# Editing a minibinder against ribosomal-protein-alanine N-acetyltransferase

The target is ribosomal-protein-alanine N-acetyltransferase from Idiomarinaceae: MKRDELSSERVFVANVERLTPDMMQIEKQAHAVPWSAQVFGLCFGGGYRVVGLYLLEASGAARIIGYSVVHKVLDELSLMNVAVDPEYRGRGFGRLLMDDMIACASDEQGALQWRIFLEVREGNASAIGLYESLGFEEVGRRPEYYQPARAGDSREDAVVMVLGD

The starting design is a 68-residue minibinder: MSDLSEDELIDRLVEAIQEFYARNRGNMSIYYTDNGRPIIRYKGRRIDITNMTIEEIVEALEEILEEQ

Here is the predicted structure of the unmutated complex.
């Protein structure tokens, strides 16, 4: 089963207390326009939750290989950032981080208690497909919201998606 | 038992951490100190696991859960 495939990987999630150089390395590799360390560092304040995805190595050391950053305002959550080390993509780890966020927004019976919003580049079909598979629906677009992924290209629209409408 | 292979012990540790996190969601973190010592933090309580065996780490986590 798909769950068994993920359980064969020695990964787990836990809250992250501080920004590390490894996280900055992943950020730079995962995004065309990465956050600066200053912007990322602000997310360790109130209203934010930073969750790390860790690989437990044979030595017993835990190495961070992905993360999510969620901002809570009132009764809504916004997914501000999600990244998986490119060497570990395609193994369901992005879904694992999303599942953790949804679980945190749900009661003990699994009923979602908080609406969850996100914005994603319109050209990021893989991410949009993942979000749709989790039940997110497009509710709007922000024209020319993102800086171009490549120098010389036009700015890119954001697709605004929500879970729990 | 102590007959488990190192791979089996690591898998058991992963399962224990996953369960501990699930029961303590939002109240558990893991980090390394400046000199590389791995720390599990739970509601301000600090567990330095640098020199702990896998069984000791599992037992420590289970003991904290029972104190709930």
């Amino acid at each position: 089963m798909k769950r068994d495939e993920l359980s064969s990987e020695r990964v787990f999630v836990a809250n992250v207390e501080r920004l590390t150089p490894d996280m900055m390395q992943i950020e730079k590799q995962a995004h065309a326009v990465p956050w600066s360390a200053q912007v990322f560092g602000l997310c360790f304040g109130g209203g934010y939750r930073v969750v790390g995805l860790y690989l437990l190595e044979a030595s017993g050391a835990a190495r961070i290989i992905g993360y999510s950053v969620v901002h809570k305002v009132l009764d809504e959550l916004s997914l501000m950032n999600v990244a998986v080390d490119p060497e570990y993509r395609g193994r369901g780890f992005g879904r694992l981080l999303m599942d953790d966020m949804i679980a945190c927004a749900s009661d003990e019976q699994g009923a979602l208690q908080w609406r969850i919003f996100l914005e994603v580049r319109e050209g990021n079909a893989s991410a949009i497909g993942l979000y749709e598979s989790l039940g997110f629906e497009e509710v709007g677009r922000r024209p020319e919201y993102y800086q171009p992924a490549r120098a010389g290209d036009s700015r890119e629209d954001a697709v605004v998606m929500v879970l729990g409408d | 038992m102590s007959d488990l292979s190192e791979d089996e012990l690591i898998d058991r540790l992963v399962e224990a951490i996953q369960e501990f996190y699930a029961r303590n969601r939002g109240n558990m973190s893991i980090y390394y100190t400046d000199n590389g010592r791995p720390i599990i933090r739970y509601k301000g309580r600090r567990i330095d696991i640098t020199n702990m065996t896998i069984e000791e780490i599992v037992e420590a986590l289970e003991e904290i859960l029972e104190e709930q």

All structures and effects on binding described here are computed predictions, not measurements.

The binder's first helix lies against target R10, F12 and L56, with binder D7 and D11 forming salt bridges to the arginine. Farther along, binder Y21 and R25 reach a patch formed by target R49, D100 and C104. The binder's first strand runs beside target A14, N15 and E17, pairing backbone to backbone at N15.

## Mutant 1

The binder receives two edits: L to I at position 13 and G to S at position 44. The predicted outcome is a decline in binding.

Binder L13 rests against target L56 from the first helix, while G44 sits in a loop with no lasting target contact. The mutant cannot be placed reliably on the target. Isoleucine may suit the helix less well, or the loop may need glycine's flexibility.

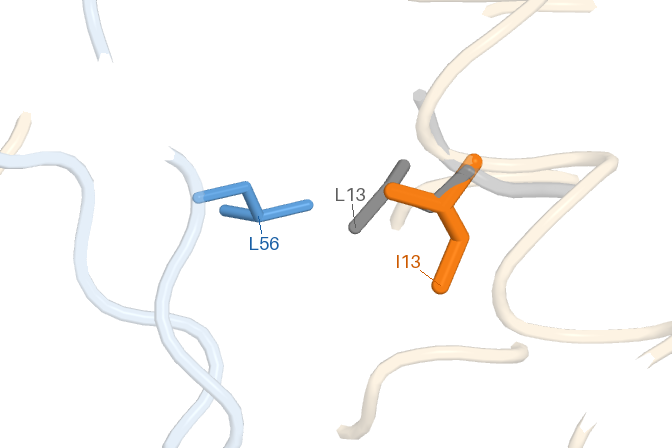
L to I at position 13 beside target L56, overlaid on the earlier pose, with the old side chain gray, the new one orange and the target blue. Dashes in these pictures mark polar contacts in a single prediction; the discussion ignores those that don't recur across predictions.

## Mutant 2

With D to N at position 11 and R to P at position 25, predicted binding comes out weaker than for the starting design.

Binder D11 pairs with target R10, and binder R25 pairs with target D100 while touching C104. Both edits remove a charge, so lost salt bridges are a plausible cause, although the mutant has no dependable pose to inspect.

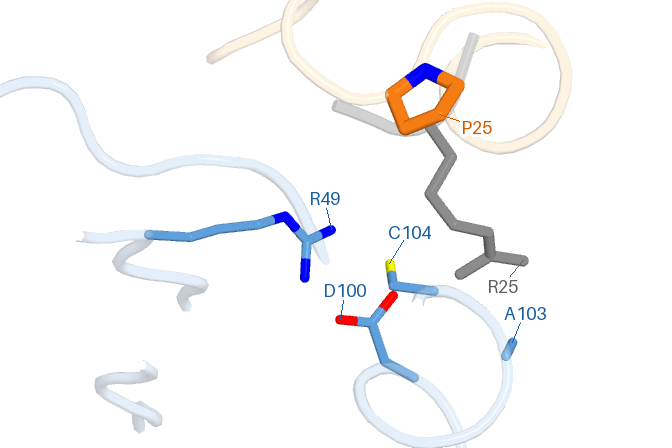
R to P at position 25, near target R49, D100, A103 and C104.

## Mutant 3

If the edits I to F at position 10, D to Q at position 11 and S to T at position 29 are made, the binder is predicted to bind worse.

Binder I10 lies against target R10 and L56, D11 pairs with that arginine, and S29 hydrogen-bonds to target E17. The mutant's placement is uncertain. A bulky ring, a missing charge or an added methyl group could each be responsible.

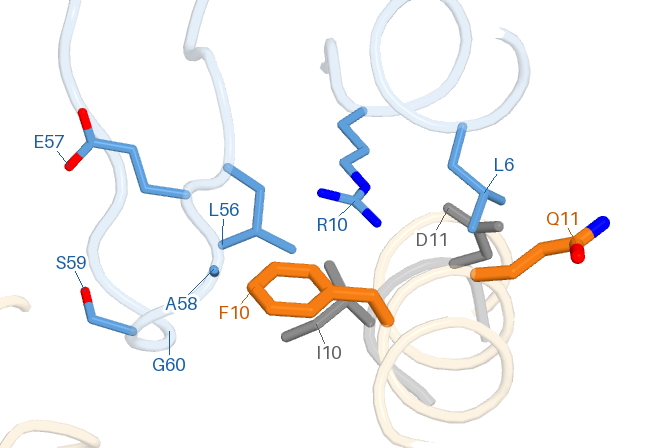
I to F at position 10 and D to Q at position 11, near target R10, L56 and A58.

## Mutant 4

If the binder is given R to P at position 25 alone, it is expected to bind less well.

No reliable pose emerges, so this edit is enough to harm the starting design. Proline cannot replace the salt bridge to target D100, and it restricts the loop backbone. The interface as it stands may have too little support elsewhere to absorb that change.

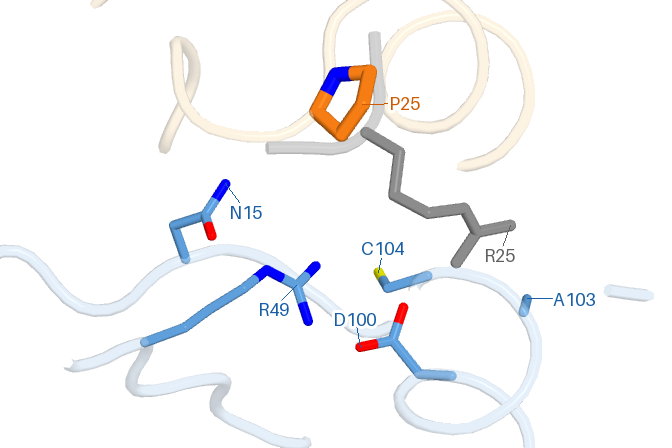
R to P at position 25, with target N15, R49, D100, A103 and C104.

## Mutant 5

For I to L at position 10 and Y to I at position 31, the predicted change in binding is a large increase.

Binder L10 keeps the contacts with target R10 and L56 and also reaches A58, while binder V14 loses touch with L56. Binder I31 lies against target E17, as the tyrosine does. Leucine generally suits helices and isoleucine suits strands, so either edit may help. Both are carried forward in the best design so far.

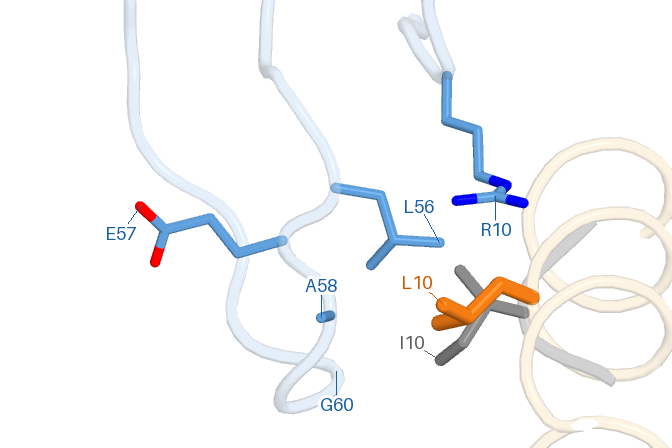
I to L at position 10, among target R10, L56, E57, A58 and G60.

## Mutant 6

One edit is made to the binder: M to L at position 28. The computed outcome is a decline in binding relative to mutant 5.

In the first strand, L28 retains methionine's backbone pairing with target N15, adds a further hydrogen bond to it and touches target A14. These apparently favorable contacts do not explain the decline.

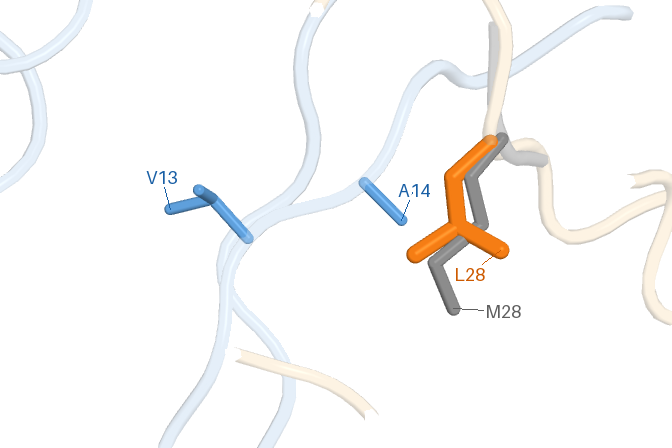
M to L at position 28, beside target V13 and A14.

## Mutant 7

With L to Y at position 10 and Q to L at position 18, modelled binding comes out far weaker than for the best design so far.

The mutant has no trustworthy placement. Tyrosine may crowd the space that binder L10 fills between target R10, L56 and A58. Leucine at position 18 also lacks the amide through which glutamine bonds to the backbone of target V11.

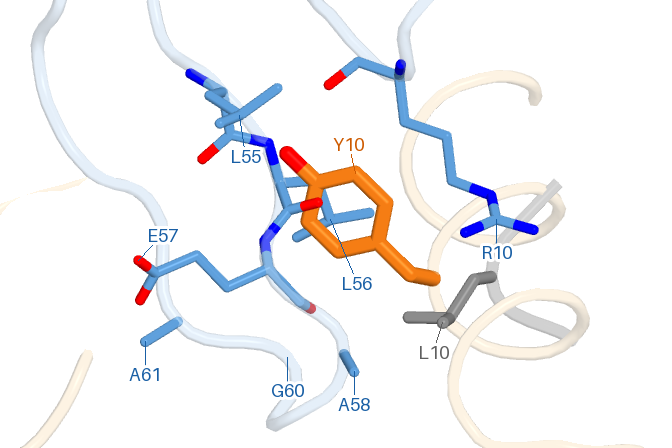
L to Y at position 10, overlaid on the earlier pose near target R10, L56 and A58.

## Mutant 8

If the edits L to W at position 10, D to S at position 11 and I to Y at position 31 are made, the binder is predicted to bind far worse.

Tryptophan is much larger than the leucine beside target L56, serine cannot form a salt bridge with target R10, and position 31 reverts to its original residue beside target E17. Without a settled pose, crowding and charge loss remain only possible explanations.

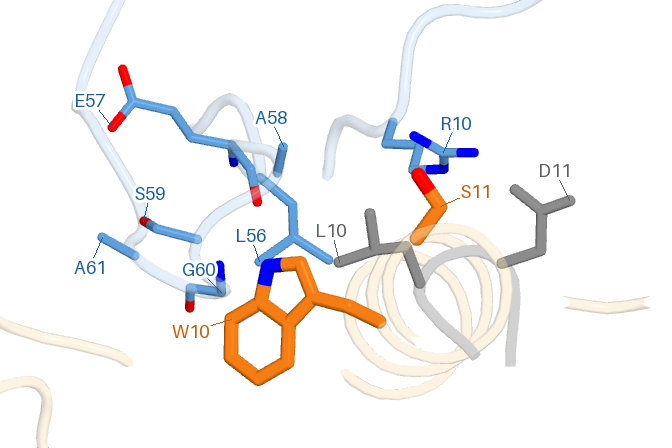
L to W at position 10 and D to S at position 11, overlaid on the earlier pose near target R10, L56 and A58.

## Mutant 9

If the binder is given L to F at position 10 and Q to K at position 18, it is expected to bind far less well.

Again the pose is unresolved. The pattern suggests that the surface around target L56 accommodates an aliphatic chain at position 10 better than a ring. However, each ring arrives alongside an edit to a polar contact, here the glutamine bonded to target V11, so the ring alone cannot be blamed.

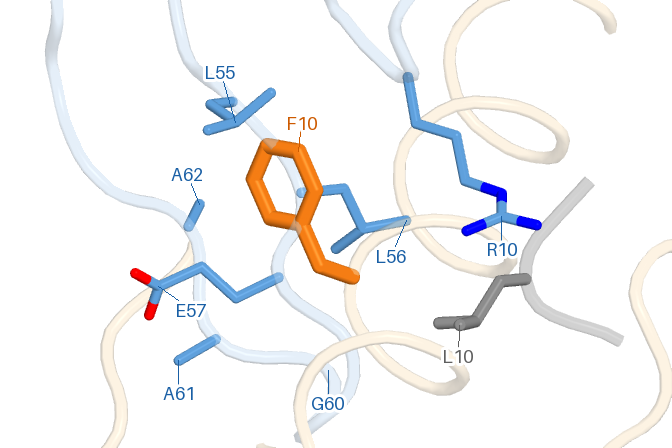
L to F at position 10, overlaid on the earlier pose near target R10, L56 and G60.

## Mutant 10

For R to W at position 25, G to Y at position 26 and I to H at position 31, the predicted change in binding is a large decrease.

In mutant 5, binder R25 touches target C104, the G26 backbone bonds to target N15, and I31 meets target E17. The new contacts cannot be assigned with confidence. Adjacent aromatic residues may overload the loop, or histidine may support the strand less well.

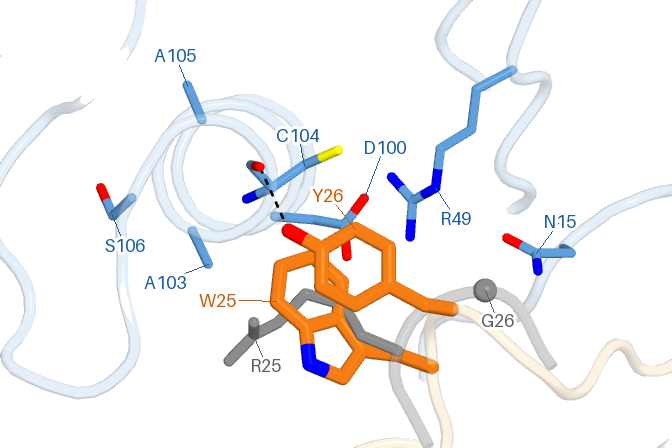
R to W at position 25 and G to Y at position 26, near target N15, R49, D100 and C104.

## Mutant 11

The binder receives three edits: G to Y at position 26, M to L at position 28 and P to Q at position 38. The predicted outcome is a large improvement in binding.

Binder Y26 lies against target R49, where a ring could interact favorably with the positive charge, and the loop's backbone bond to target N15 now comes from R25. Binder L28 adds contact with target A14. In the second strand, Q38 replaces a proline without lasting contact, touching target A62 and bonding to its backbone. Elsewhere, binder I54 meets target S59, while binder Y32 loses a backbone bond to target R18.

All three edits are carried forward. Since L28 alone is unfavorable in mutant 6, its partners may either outweigh it or alter its effect.

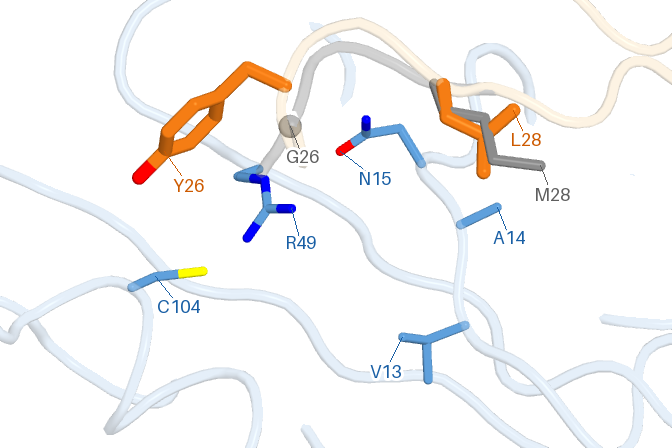
M to L at position 28 and G to Y at position 26, near target A14, N15 and R49.

## Mutant 12

With Y to M at position 26, computed binding comes out far weaker than for mutant 11.

Methionine still touches target R49, and the backbone of binder R25 even gains a bond to it. This single edit suggests that contact alone is insufficient: a flat aromatic ring probably complements arginine better than a flexible chain does.

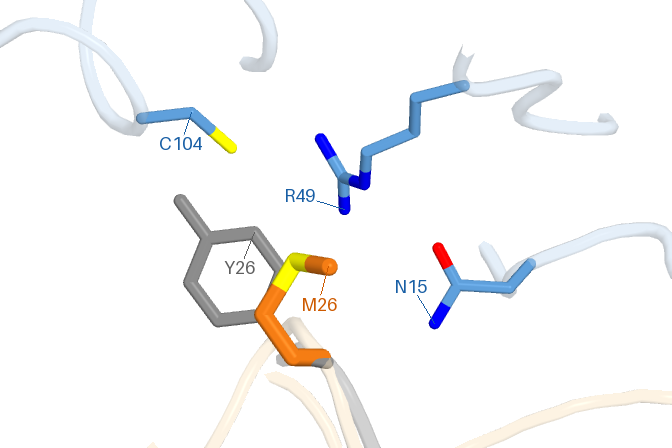
Y to M at position 26, with target N15, R49 and C104.

## Mutant 13

If the edits I to V at position 30, Y to K at position 32 and Q to E at position 38 are made, the binder is predicted to bind far worse.

The binder adopts a different pose. Position 30 leaves target F12, Y54 and N15 for V39 and L42. Position 32 grazes target V33 instead of R18 and T20, and position 38 exchanges target A62 for S36 and V39. A smaller hydrophobic anchor, a lost amide donor or the new charges may undermine the original arrangement.

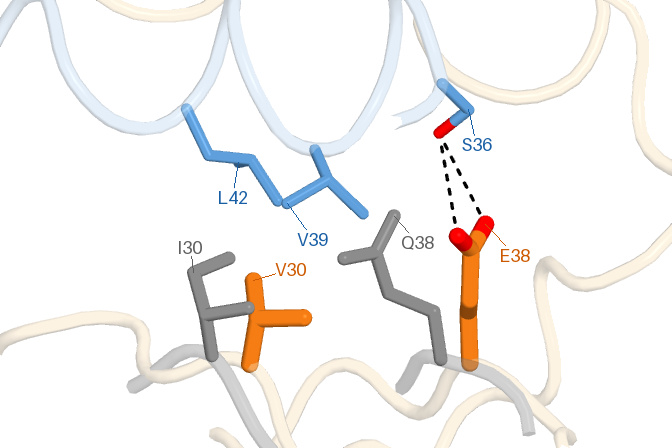
I to V at position 30 and Q to E at position 38, with the old binder overlaid on the new pose near target S36, V39 and L42.

## Mutant 14

If the binder is given D to I at position 11 and R to G at position 25, it is expected to bind far less well.

These edits remove the side chains that form salt bridges to target R10 and D100, and glycine cannot reproduce arginine's packing against target A103 and C104. No convincing pose results, perhaps because separate parts of the interface weaken together.

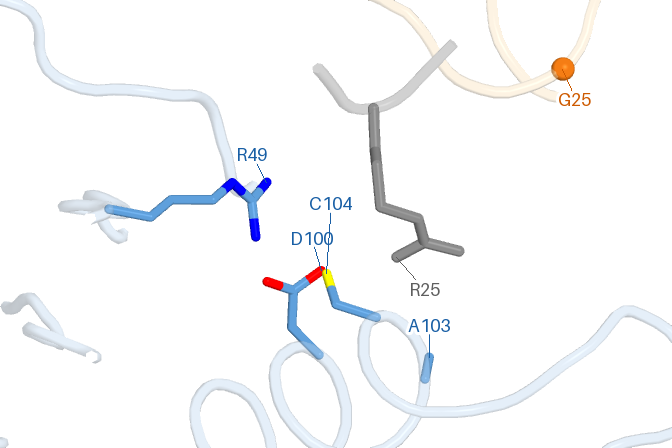
R to G at position 25, overlaid on the earlier pose near target R49, D100, A103 and C104.

## Mutant 15

For R to K at position 25 and S to A at position 29, the predicted change in binding is a large decrease.

Lysine keeps the charge facing target D100 but lacks arginine's broad, flat end group. Alanine removes the hydroxyl that bonds to target E17. Either loss could matter, and the mutant's placement is too uncertain to distinguish them.

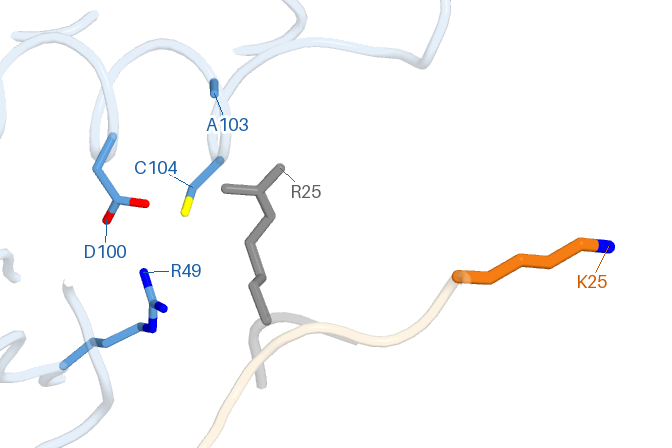
R to K at position 25, overlaid on the earlier pose near target R49, D100, A103 and C104.

## Mutant 16

One edit is made to the binder: Y to D at position 32. The computed outcome is an improvement in binding.

Binder Y32 only brushes target R18 and T20, whereas D32 bonds to R18 through its backbone. A small acidic residue may let the strand settle beside this arginine, although D32 itself forms no salt bridge. The edit is carried forward.

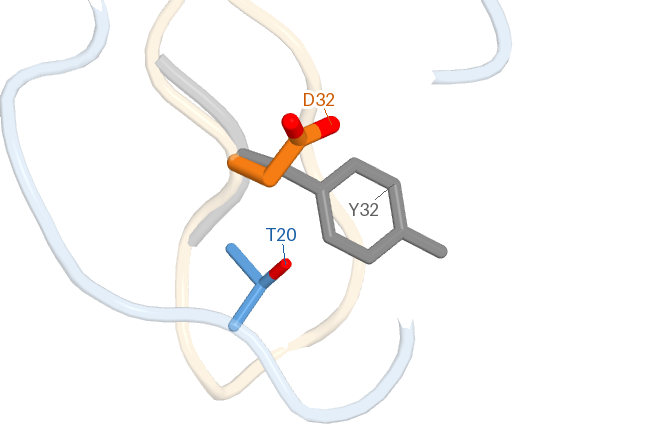
Y to D at position 32, near target T20.

## Mutant 17

With I to Y at position 17, K to Y at position 43 and I to L at position 54, predicted binding comes out about equal to that of mutant 16.

Binder Y17 keeps contact with target F12 and adds L56, and position 43 still has no lasting target contact. In the second helix, L54 only skims target A58 to G60, where isoleucine rests on S59. Binder L13, V14 and R25 also gain contacts. Gains and losses may cancel, and the edits are not kept.

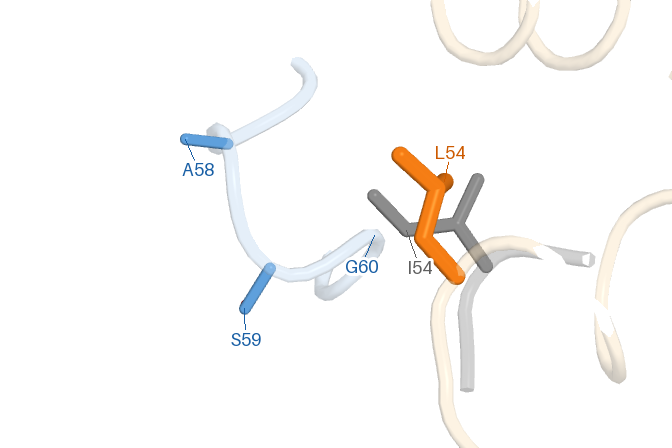
I to L at position 54, beside target A58, S59 and G60.

## Mutant 18

If the edit V to Y at position 14 is made, the binder is predicted to bind about equally well.

Valine touches target R10 and F12 from the first helix. Tyrosine also reaches target R3, V11 and L56 and bonds to the V11 backbone. However, binder Q18 loses its own bond to V11, and binder Y21 loses contacts with target A14 and R49. The larger residue seems to trade one set of interactions for another, and it is not kept.

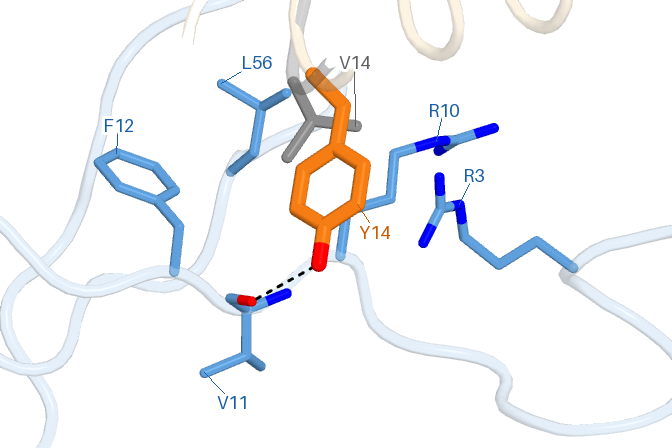
V to Y at position 14, among target R3, R10, V11, F12 and L56.

## Mutant 19

If the binder is given S to Y at position 2, R to P at position 25 and Q to N at position 68, it is expected to bind much as before.

Positions 2 and 68 make no lasting target contact in either form. Binder P25 keeps the contact with target C104 and the backbone bond to N15, loses A103 and adds a backbone bond to R49. The contrast with mutant 4 may reflect context: R25 has no salt bridge to target D100 in the best design so far, and binder Y26 now helps anchor the loop. These edits are not kept.

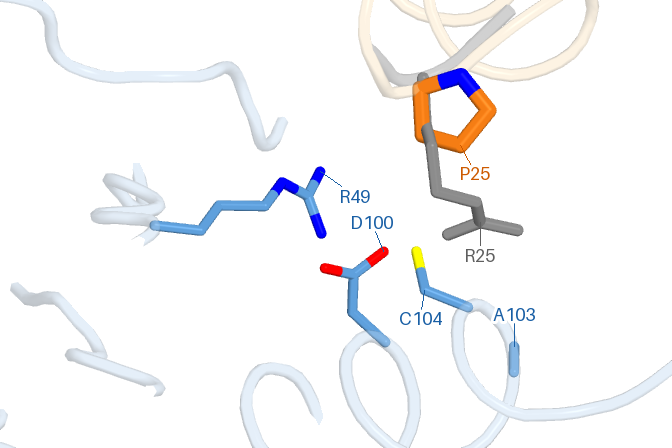
R to P at position 25, beside target R49, D100, A103 and C104.

## The final design

Mutant 16 is the best design overall, with a confidently modelled interface and far better predicted binding than the start. It carries I to L at position 10, G to Y at position 26, M to L at position 28, Y to I at position 31, Y to D at position 32 and P to Q at position 38.

Its sequence is: MSDLSEDELLDRLVEAIQEFYARNRYNLSIIDTDNGRQIIRYKGRRIDITNMTIEEIVEALEEILEEQ

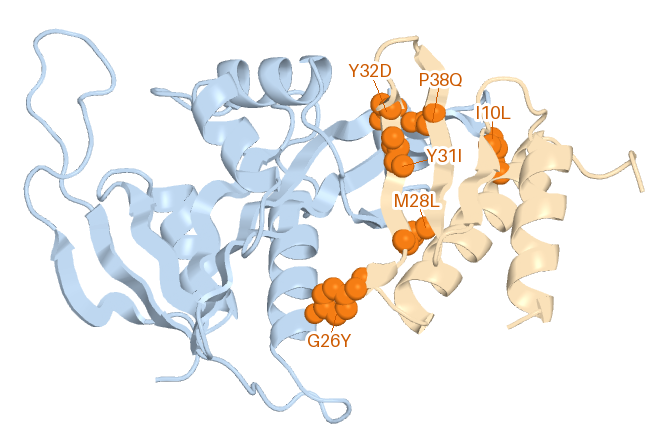
The final complex, with the target pale blue, the binder pale orange and side chains that differ from the start as orange spheres.

## What this target wants from a binder

Along the binder's first helix, the predictions favor aliphatic L10, L13, V14 and I17 against the surface formed by target R10, F12, L56 and A58. Polar contacts surround them: binder D7 and D11 pair with target R10, Q18 bonds to target V11, and Y21 bonds to target R49 and D100.

In the loop, the clearest preference is for tyrosine at position 26 against target R49. Arginine is the safest choice at position 25, where tolerance of proline depends on the rest of the design. The favored strand pairs with the backbone of target N15, places I30 against target F12 and Y54, and presents S29 and I31 to target E17. Aspartate is favored over tyrosine at position 32, near the salt bridge between binder D34 and target R18, and binder Q38 supplies an amide to the backbone of target A62.

The predictions argue against methionine at position 26, and against leucine at position 28 as a lone edit. More tentatively, because these edits occur only in combination, they discourage rings at position 10, removing the charge at position 11, and replacing binder Q18, S29, I30 or Q38. They favor side chains that match the local shape and chemistry, and do not consistently reward extra contact by itself.